# Nanobody designs against serine acetyltransferase

Target, serine acetyltransferase from Betaproteobacteria: MKKVPRDEFESYLKEKLGGVNKFILFSCRIKFTLFRLMIKYILHVDLPFGNLKGLRMGHPFSIVVNKGTKLGRNVTIFQGCTLGSKRGGNKAGAPDIGDNVIIFPNSIIIGNIKIGAGSVIGAGSVVVNDIAENMIVAGNPAIALAMVEGV

Starting nanobody binder (numbered sequentially, not by an antibody scheme): EVQLVESGGGLVQPGGSLRLSCAASGFTVSSYYIAWFRQAPGKEREGVSGIYSGVGNTYYADSVKGRFTISSDNAKNTVYLQMNSLRPEDTAVYYCARFDLFGRPSNPSDYQPYWGKGTLVTVSS

Structure prediction before any mutation:
């Protein structure tokens, strides 16, 4: 059984990172309302305050991360993604995203669920259940497709 | 137009074998992740096996490891699932699907999986 090499995803990501990414992260670390409003209204990016060390945003536009979300190190989020909370019932709360998770465009992750470290969320996915480490998932609802090499 | 056509399903006794085919048109199978899924009556659809033939990667669910083999014939633009040592619990409709994991901007419709119509596999004595 073969696992997908992580380099398949990392080489794709290198072209998508730039200075806007760093500006957004800086704005999340300081309490300067003007910068936060610029990011929110111009880029439609809404991130938790604090240290988001290593967060990479491939196309930093229309990314919303609920402030209750836990983000691991070196998470990558592409455009159009929503990491949202669920208000009631089973899995109420916000997501817990493991280290080195990659979230491809237009994905939705909702509720108090754990996304295992190193996992890859394919574009357009709706994730409403826990995902094990180093899994590739996709679809609505998201289902396991493959495994990726661990970090 | 993107199409996936499954074939090779049927009735087989426990311990028997079947070979499923997924013939693709409208795209090149080596450029996408292709996977087999199955859905038994009253159950959720589950992943069975997948292949990314551009780099030779394969995946198998724990329940089918050692019994099922996925392969591709890129010249025929076709993916196969060889199913050996079949058990009654393998009874399901088997679907082939195509995934674009990266969400490339030039083809927004490719963000969603394309599904075939399915082929029924019945394992019964």
């Amino acid at each position: 059984m073969k696992k997908v090499p992580r380099d398949e995803f990392e080489s794709y990501l290198k072209e998508k990172l730039g200075g806007v990414n760093k500006f957004i992260l800086f704005s999340c670390r300081i309490k300067f309302t003007l910068f936060r409003l610029m990011i929110k209204y111009i880029l439609h990016v809404d991130l938790p305050f604090g240290n988001l060390k290593g967060l990479r945003m491939g196309h930093p536009f229309s990314i919303v991360v609920n402030k209750g979300t836990k983000l691991g190190r070196n998470v990558t989020i592409f455009q159009g993604c929503t990491l949202g909370s669920k208000r009631g019932g089973n899995k109420a709360g916000a997501p817990d995203i493991g280290d080195n998770v990659i979230i491809f465009p237009n994905s939705i992750i909702i509720g108090n669920i754990k996304i295992g470290a190193g996992s890859v969320i394919g574009a357009g996915s709706v994730v409403v259940n826990d995902i094990a480490e180093n899994m590739i998932v996709a679809g609505n609802p998201a289902i396991a497709l493959a495994m990726v090499e661990g970090v | 137009e993107v199409q996936l056509v499954e074939s090779g399903g049927g009735l087989v006794q426990p311990g028997g074998s079947l070979r499923l085919s997924c013939a693709a048109s409208g795209f090149t199978v080596s450029s996408y992740y292709i996977a087999w899924f199955r859905q038994a009556p009253g159950k959720e659809r589950e992943g069975v096996s997948g292949i990314y033939s551009g780099v030779g990667n394969t995946y198998y669910a724990d329940s089918v490891k050692g019994r099922f083999t996925i392969s591709s014939d890129n010249a025929k633009n076709t993916v196969y699932l060889q199913m050996n040592s079949l058990r009654p619990e393998d009874t399901a409709v088997y679907y082939c699907a195509r995934f674009d994991l990266f969400g490339r901007p030039s083809n927004p419709s490719d963000y969603q999986p394309y599904w075939g119509k399915g082929t029924l596999v019945t394992v019964s004595s």

All structures and binding outcomes here are computed predictions, and none comes from an experiment.

## Design 1: V55→M, L101→P

The starting binder is the first reference. Its V55, in CDR2, touches target E8, while L101, in CDR3, rests against target F9 and I136 and shares a backbone hydrogen bond with A123. The design ranks lower, and its placement on the target is uncertain. Proline lacks an amide hydrogen and may disturb that backbone pairing, though the methionine could also contribute.

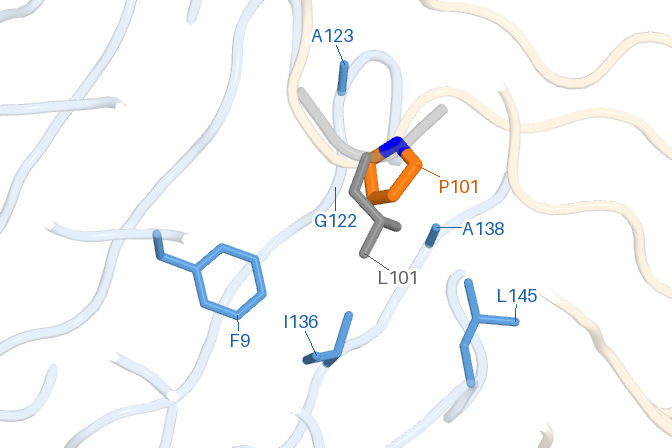
L101→P near target F9, A123 and I136, with the old side chain gray, the new one orange and target residues blue. Dashes in these pictures mark polar contacts in a single prediction; the text goes by what most predictions agree on, which may be fewer bonds.

## Design 2: V55→H, Y59→M

Binder V55 meets target E8, and Y59, also in CDR2, covers target L145, A146 and M147. The result is roughly level with the reference, which stays. H55 adds a hydrogen bond to target E8, while M59 trades target M147 for M1. The effects may be small or may cancel.

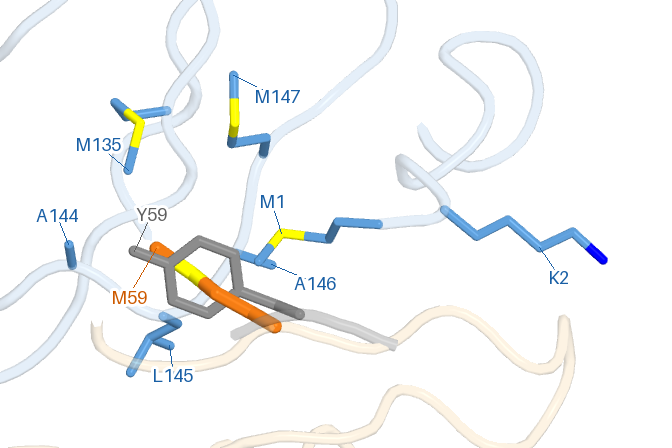
Y59→M among target M1, L145, A146 and M147.

## Design 3: L101→V, F102→W

Binder L101 lies against target F9 and I136, and F102 sits among the target's aromatic F9, Y12 and F104. The pair brings a predicted gain and becomes the reference.

V101 keeps target I136 and the A123 bond, exchanging F9 for F104. W102 retains the aromatic contacts and hydrogen-bonds to the target's E8 backbone, while binder Y111 picks up target P105 and G124. A compact residue beside a larger ring with a hydrogen-bond donor may fit better, but neither mutation is tested alone.

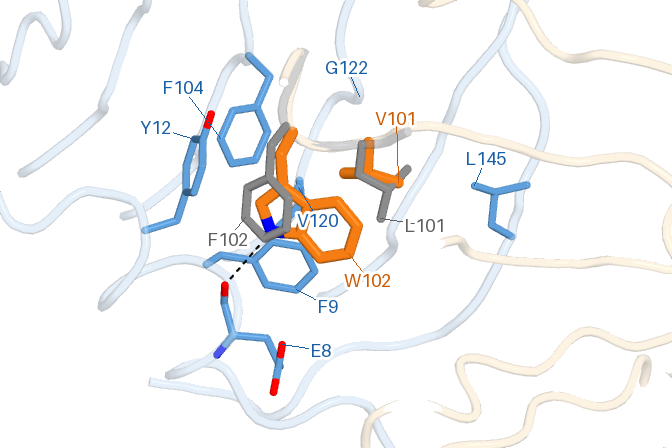
L101→V and F102→W with target E8, F9, Y12 and F104.

## Design 4: N57→Y, Y59→S

In the reference's CDR2, N57 touches target V4 and Y59 lies along target L145 to M147. This design comes out far behind in the prediction, with no reliable binding position. Serine probably leaves the hydrophobic strand uncovered, and tyrosine may crowd position 57.

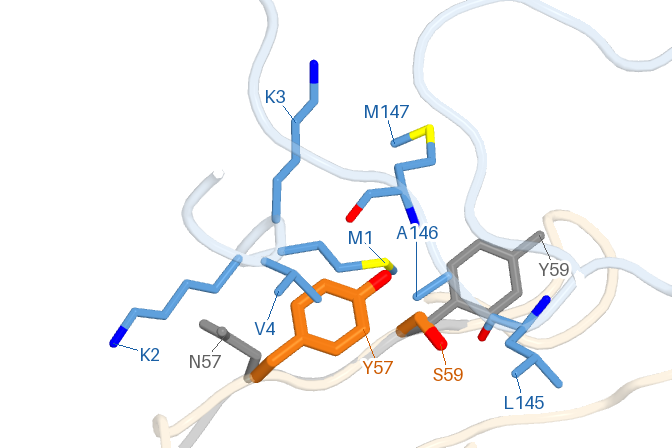
N57→Y and Y59→S laid onto the reference pose, near target V4 and L145 to M147.

## Design 5: G56→D, N57→S

Binder G56 only grazes target K2, and N57 leans on target V4. The design ranks far higher, and both mutations are carried forward.

S57 keeps V4 and hydrogen-bonds to the target's K2 backbone, whereas D56 still hardly reaches K2. Binder T58 regains a backbone bond with target K2, and Y52 regains contact with target E8. The small serine may help CDR2 settle against the target's N-terminus, although its share cannot be separated from the aspartate's.

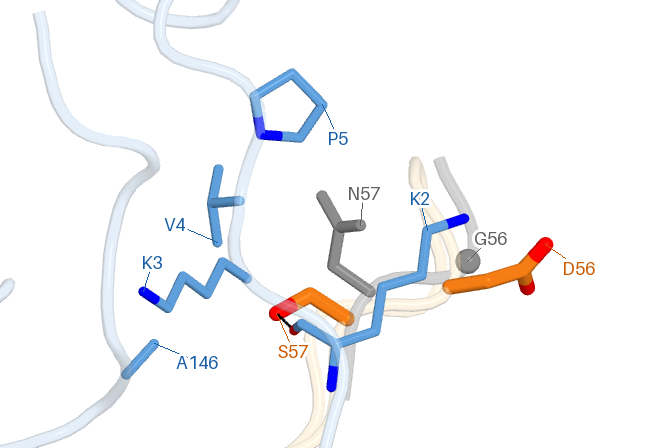
G56→D and N57→S beside target K2, K3 and V4.

## Design 6: Y52→R, G103→A, Y111→W

Binder Y52, in CDR2, touches and hydrogen-bonds to target E8. In CDR3, G103 skims target P105 and A123, and Y111 contacts both, plus N106 and G124. A large predicted loss follows.

R52 forms a salt bridge with target E8, A103 presses on target P105, and W111 loses target G124. These modest shifts do not readily explain the size of the loss, though crowding around CDR3 is possible.

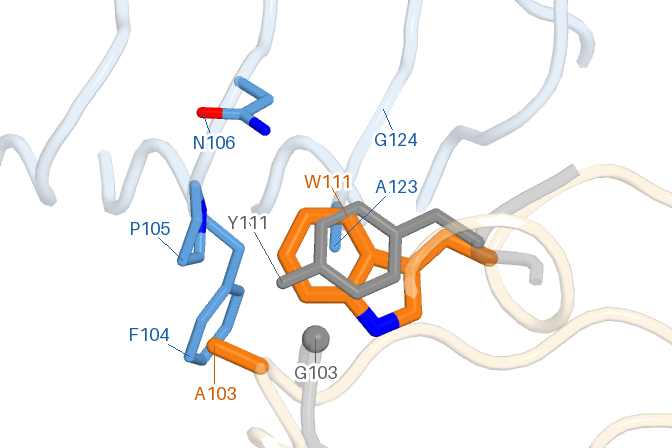
Y111→W and G103→A near target P105, N106, A123 and G124.

## Design 7: D100→W, G103→I

Both CDR3 residues lightly brush target A123, and G103 also brushes target P105. The variant is far inferior by the score and has no dependable pose. There may be too little room here for two bulky side chains, or the loop may need its original residues to hold its shape.

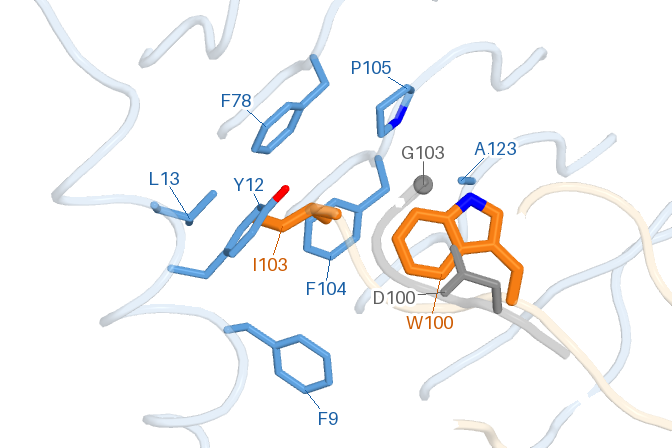
D100→W and G103→I overlaid on the reference pose, with target F104, P105 and A123.

## Design 8: F99→I, G103→S

Binder F99, in CDR3, rests on target A138 and L145, while G103 sits at the edge of target P105 and A123. The design ranks far lower and cannot be placed with confidence. Losing the ring may matter, as may losing glycine, which allows backbone angles that other residues resist.

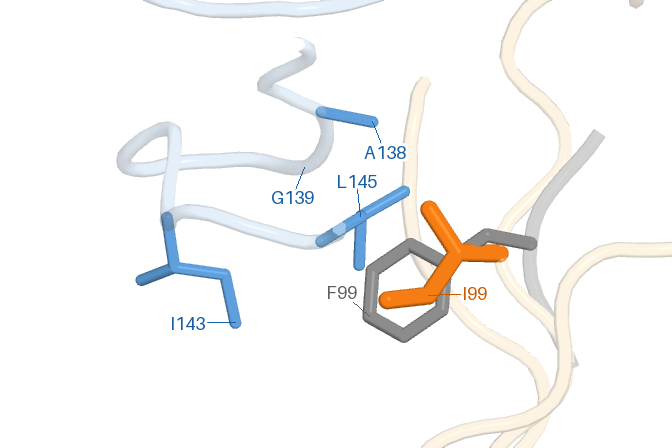
F99→I superimposed on the reference pose, near target A138, I143 and L145.

## Design 9: Y52→F, Y59→F

Binder Y52 hydrogen-bonds to target E8, and Y59 now spans target M1, M135 and A144 to M147. Removing both hydroxyls leaves the ranking essentially unchanged, so the reference stands.

F52 moves to target V4 and A146, and F59 shifts toward target M1 to V4. Binder Y33 loses hydrophobic contacts but bonds to the target's L145 backbone. The new contacts seem to offset the lost ones.

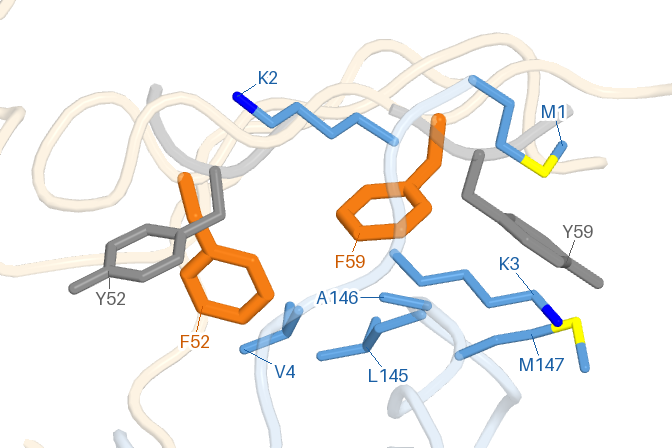
Y52→F and Y59→F with target M1 to V4 and A146.

## Design 10: F99→Q, W102→L, Y111→M

Binder F99 touches target A138 and L145, W102 occupies the target's aromatic patch, and Y111 covers target P105, N106, A123 and G124. The prediction is about even, and the mutations are not kept.

The binder adopts a different pose: Q99 bonds to the target's N140 backbone, M111 touches target A138, and L102 has no lasting partner. The tie therefore says little about these side chains in the reference pose.

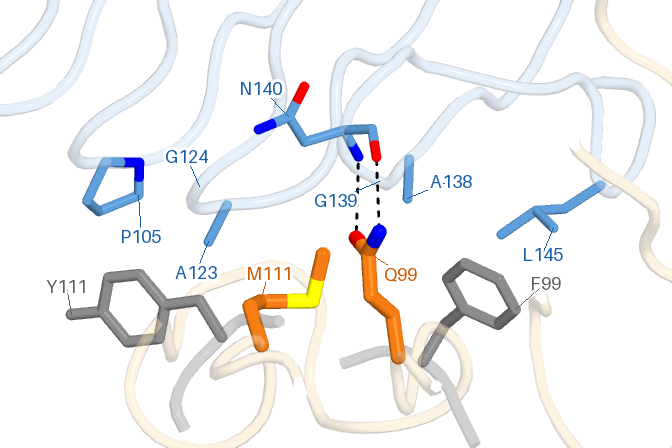
F99→Q and Y111→M near target A138, N140 and L145.

## Design 11: Y59→F, W102→K, P105→G

Binder Y59 spans target M1, M135 and A144 to M147, and W102 contacts target F9, Y12, F104 and the E8 backbone. The binder's own P105, in CDR3, makes no persistent contact. The design comes out ahead in the prediction and takes over as the reference.

F59 keeps the tyrosine's partners. K102 keeps those of the tryptophan and adds a salt bridge with target E8, while G105 remains unengaged. Lysine plausibly suits this site because its hydrocarbon stem can lie against rings while its charged tip meets the glutamate. The other two mutations may contribute as well.

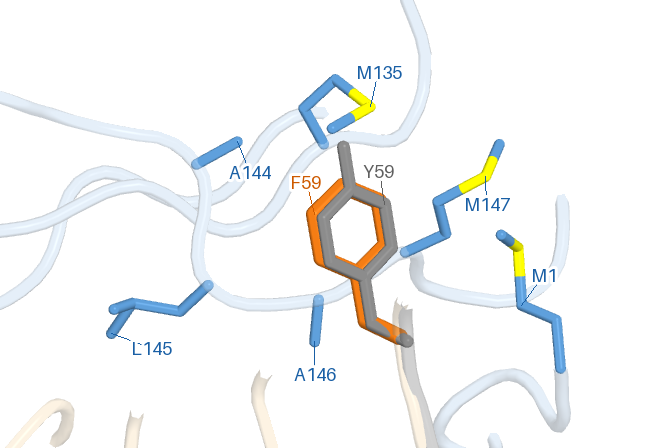
Y59→F against target M1, M135 and A144 to M147.

## Design 12: D56→Y, D100→M

Binder D56 now rests against target K2, and D100 makes only glancing contact with target A123. The predicted loss is large, and no clear pose emerges. D56 may offer a useful charge near the lysine, and D100 may support the shape of CDR3.

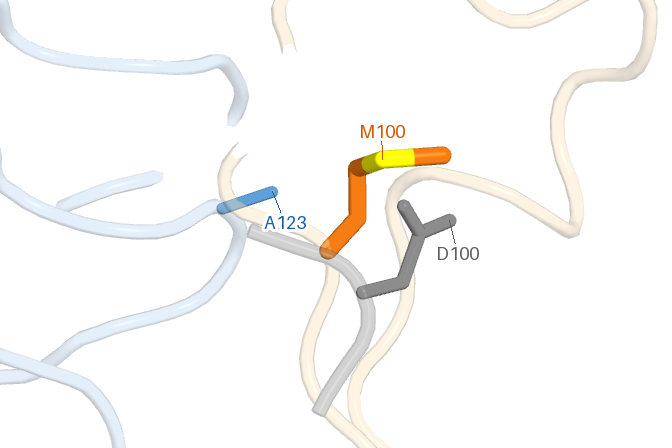
D100→M beside target A123.

## Design 13: D56→T, D100→E, Y111→I

Binder D56 touches target K2, D100 grazes target A123, and Y111 lies on target P105, N106 and A123. The design falls far behind in the prediction, leaving its contacts unresolved. Keeping a negative charge at position 100 does not protect this combination, but any of the three mutations could be responsible.

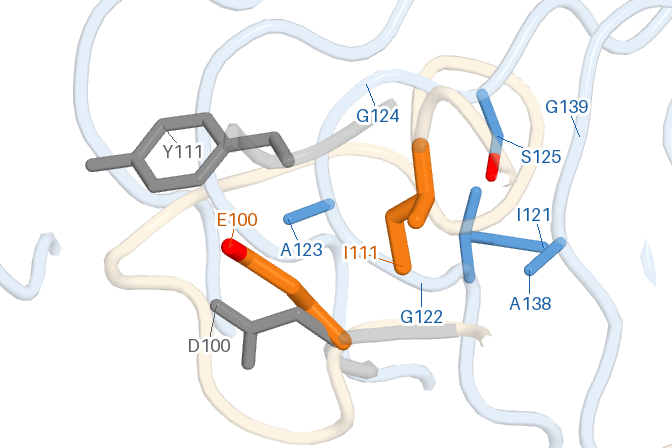
D100→E and Y111→I laid onto the reference pose, near target A123, G124 and A138.

## Design 14: T58→W, P113→Q

Binder T58, in CDR2, pairs backbone to backbone with target K2, while P113, in CDR3, has no stable partner. By the score, the result is far inferior.

W58 touches target M1 but loses the K2 bond, and binder V55, S57 and F59 lose target P5, V4 and A146, respectively. Q113 bonds to the target's G124 backbone, and framework R45 to that of N140. The tryptophan may displace CDR2 at a cost these new bonds cannot repay.

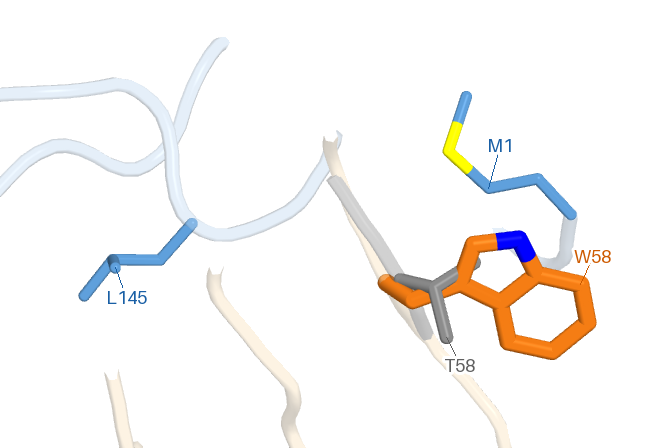
T58→W near target M1 and L145, with the reference binder laid onto the new pose.

## Design 15: S57→D, F59→W, D100→E

Binder S57 bonds to the target's K2 backbone and touches V4, F59 covers target M1, M135 and A144 to M147, and D100 skims target A123. This combination ranks far lower, without a trustworthy pose. Aspartate cannot donate a hydrogen bond as serine does, and the larger residues at 59 and 100 may fit poorly.

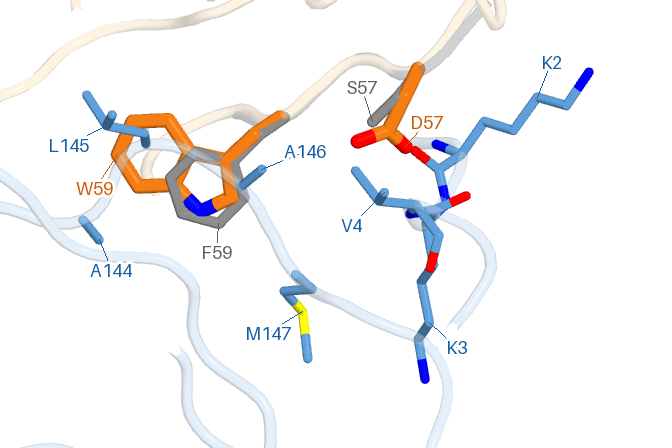
S57→D and F59→W overlaid on the reference pose, with target K2, V4 and A144 to M147.

## The final design

Design 11 is the best overall and ranks far higher than the start. It carries G56→D, N57→S, Y59→F, L101→V, F102→K and P105→G.

Final sequence: EVQLVESGGGLVQPGGSLRLSCAASGFTVSSYYIAWFRQAPGKEREGVSGIYSGVDSTFYADSVKGRFTISSDNAKNTVYLQMNSLRPEDTAVYYCARFDVKGRGSNPSDYQPYWGKGTLVTVSS

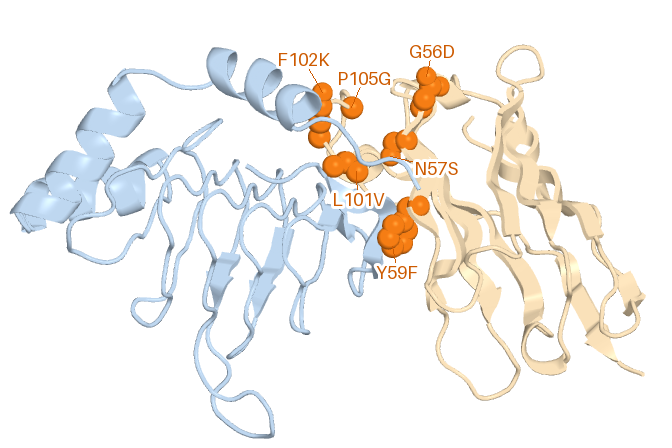
The final complex, with the target pale blue, the binder pale orange and side chains that differ from the start as orange spheres.

## What the predictions favor

Because mutations always come in groups, preferences at single positions are inferences. In CDR2, the predictions favor small polar residues (D56, S57 and T58) along the target's N-terminus, with hydrogen bonds to its K2 backbone. Binder position 59 suits phenylalanine, tyrosine or methionine over the hydrophobic strand around target L145.

In CDR3, they favor F99 on target A138 and L145, a compact hydrophobic residue at 101 whose backbone pairs with target A123, and Y111 on target P105 and N106. Position 102 suits a side chain such as lysine or tryptophan that lies against target F9, Y12 and F104 while bonding to E8.

Mutations to avoid, since they accompany predicted losses, include bulky aromatics at binder positions 56 to 58, serine or tryptophan at 59, and proline at 101. Binder D100 and G103 are best left alone: they scarcely touch the target, yet every design that replaces either ranks far lower.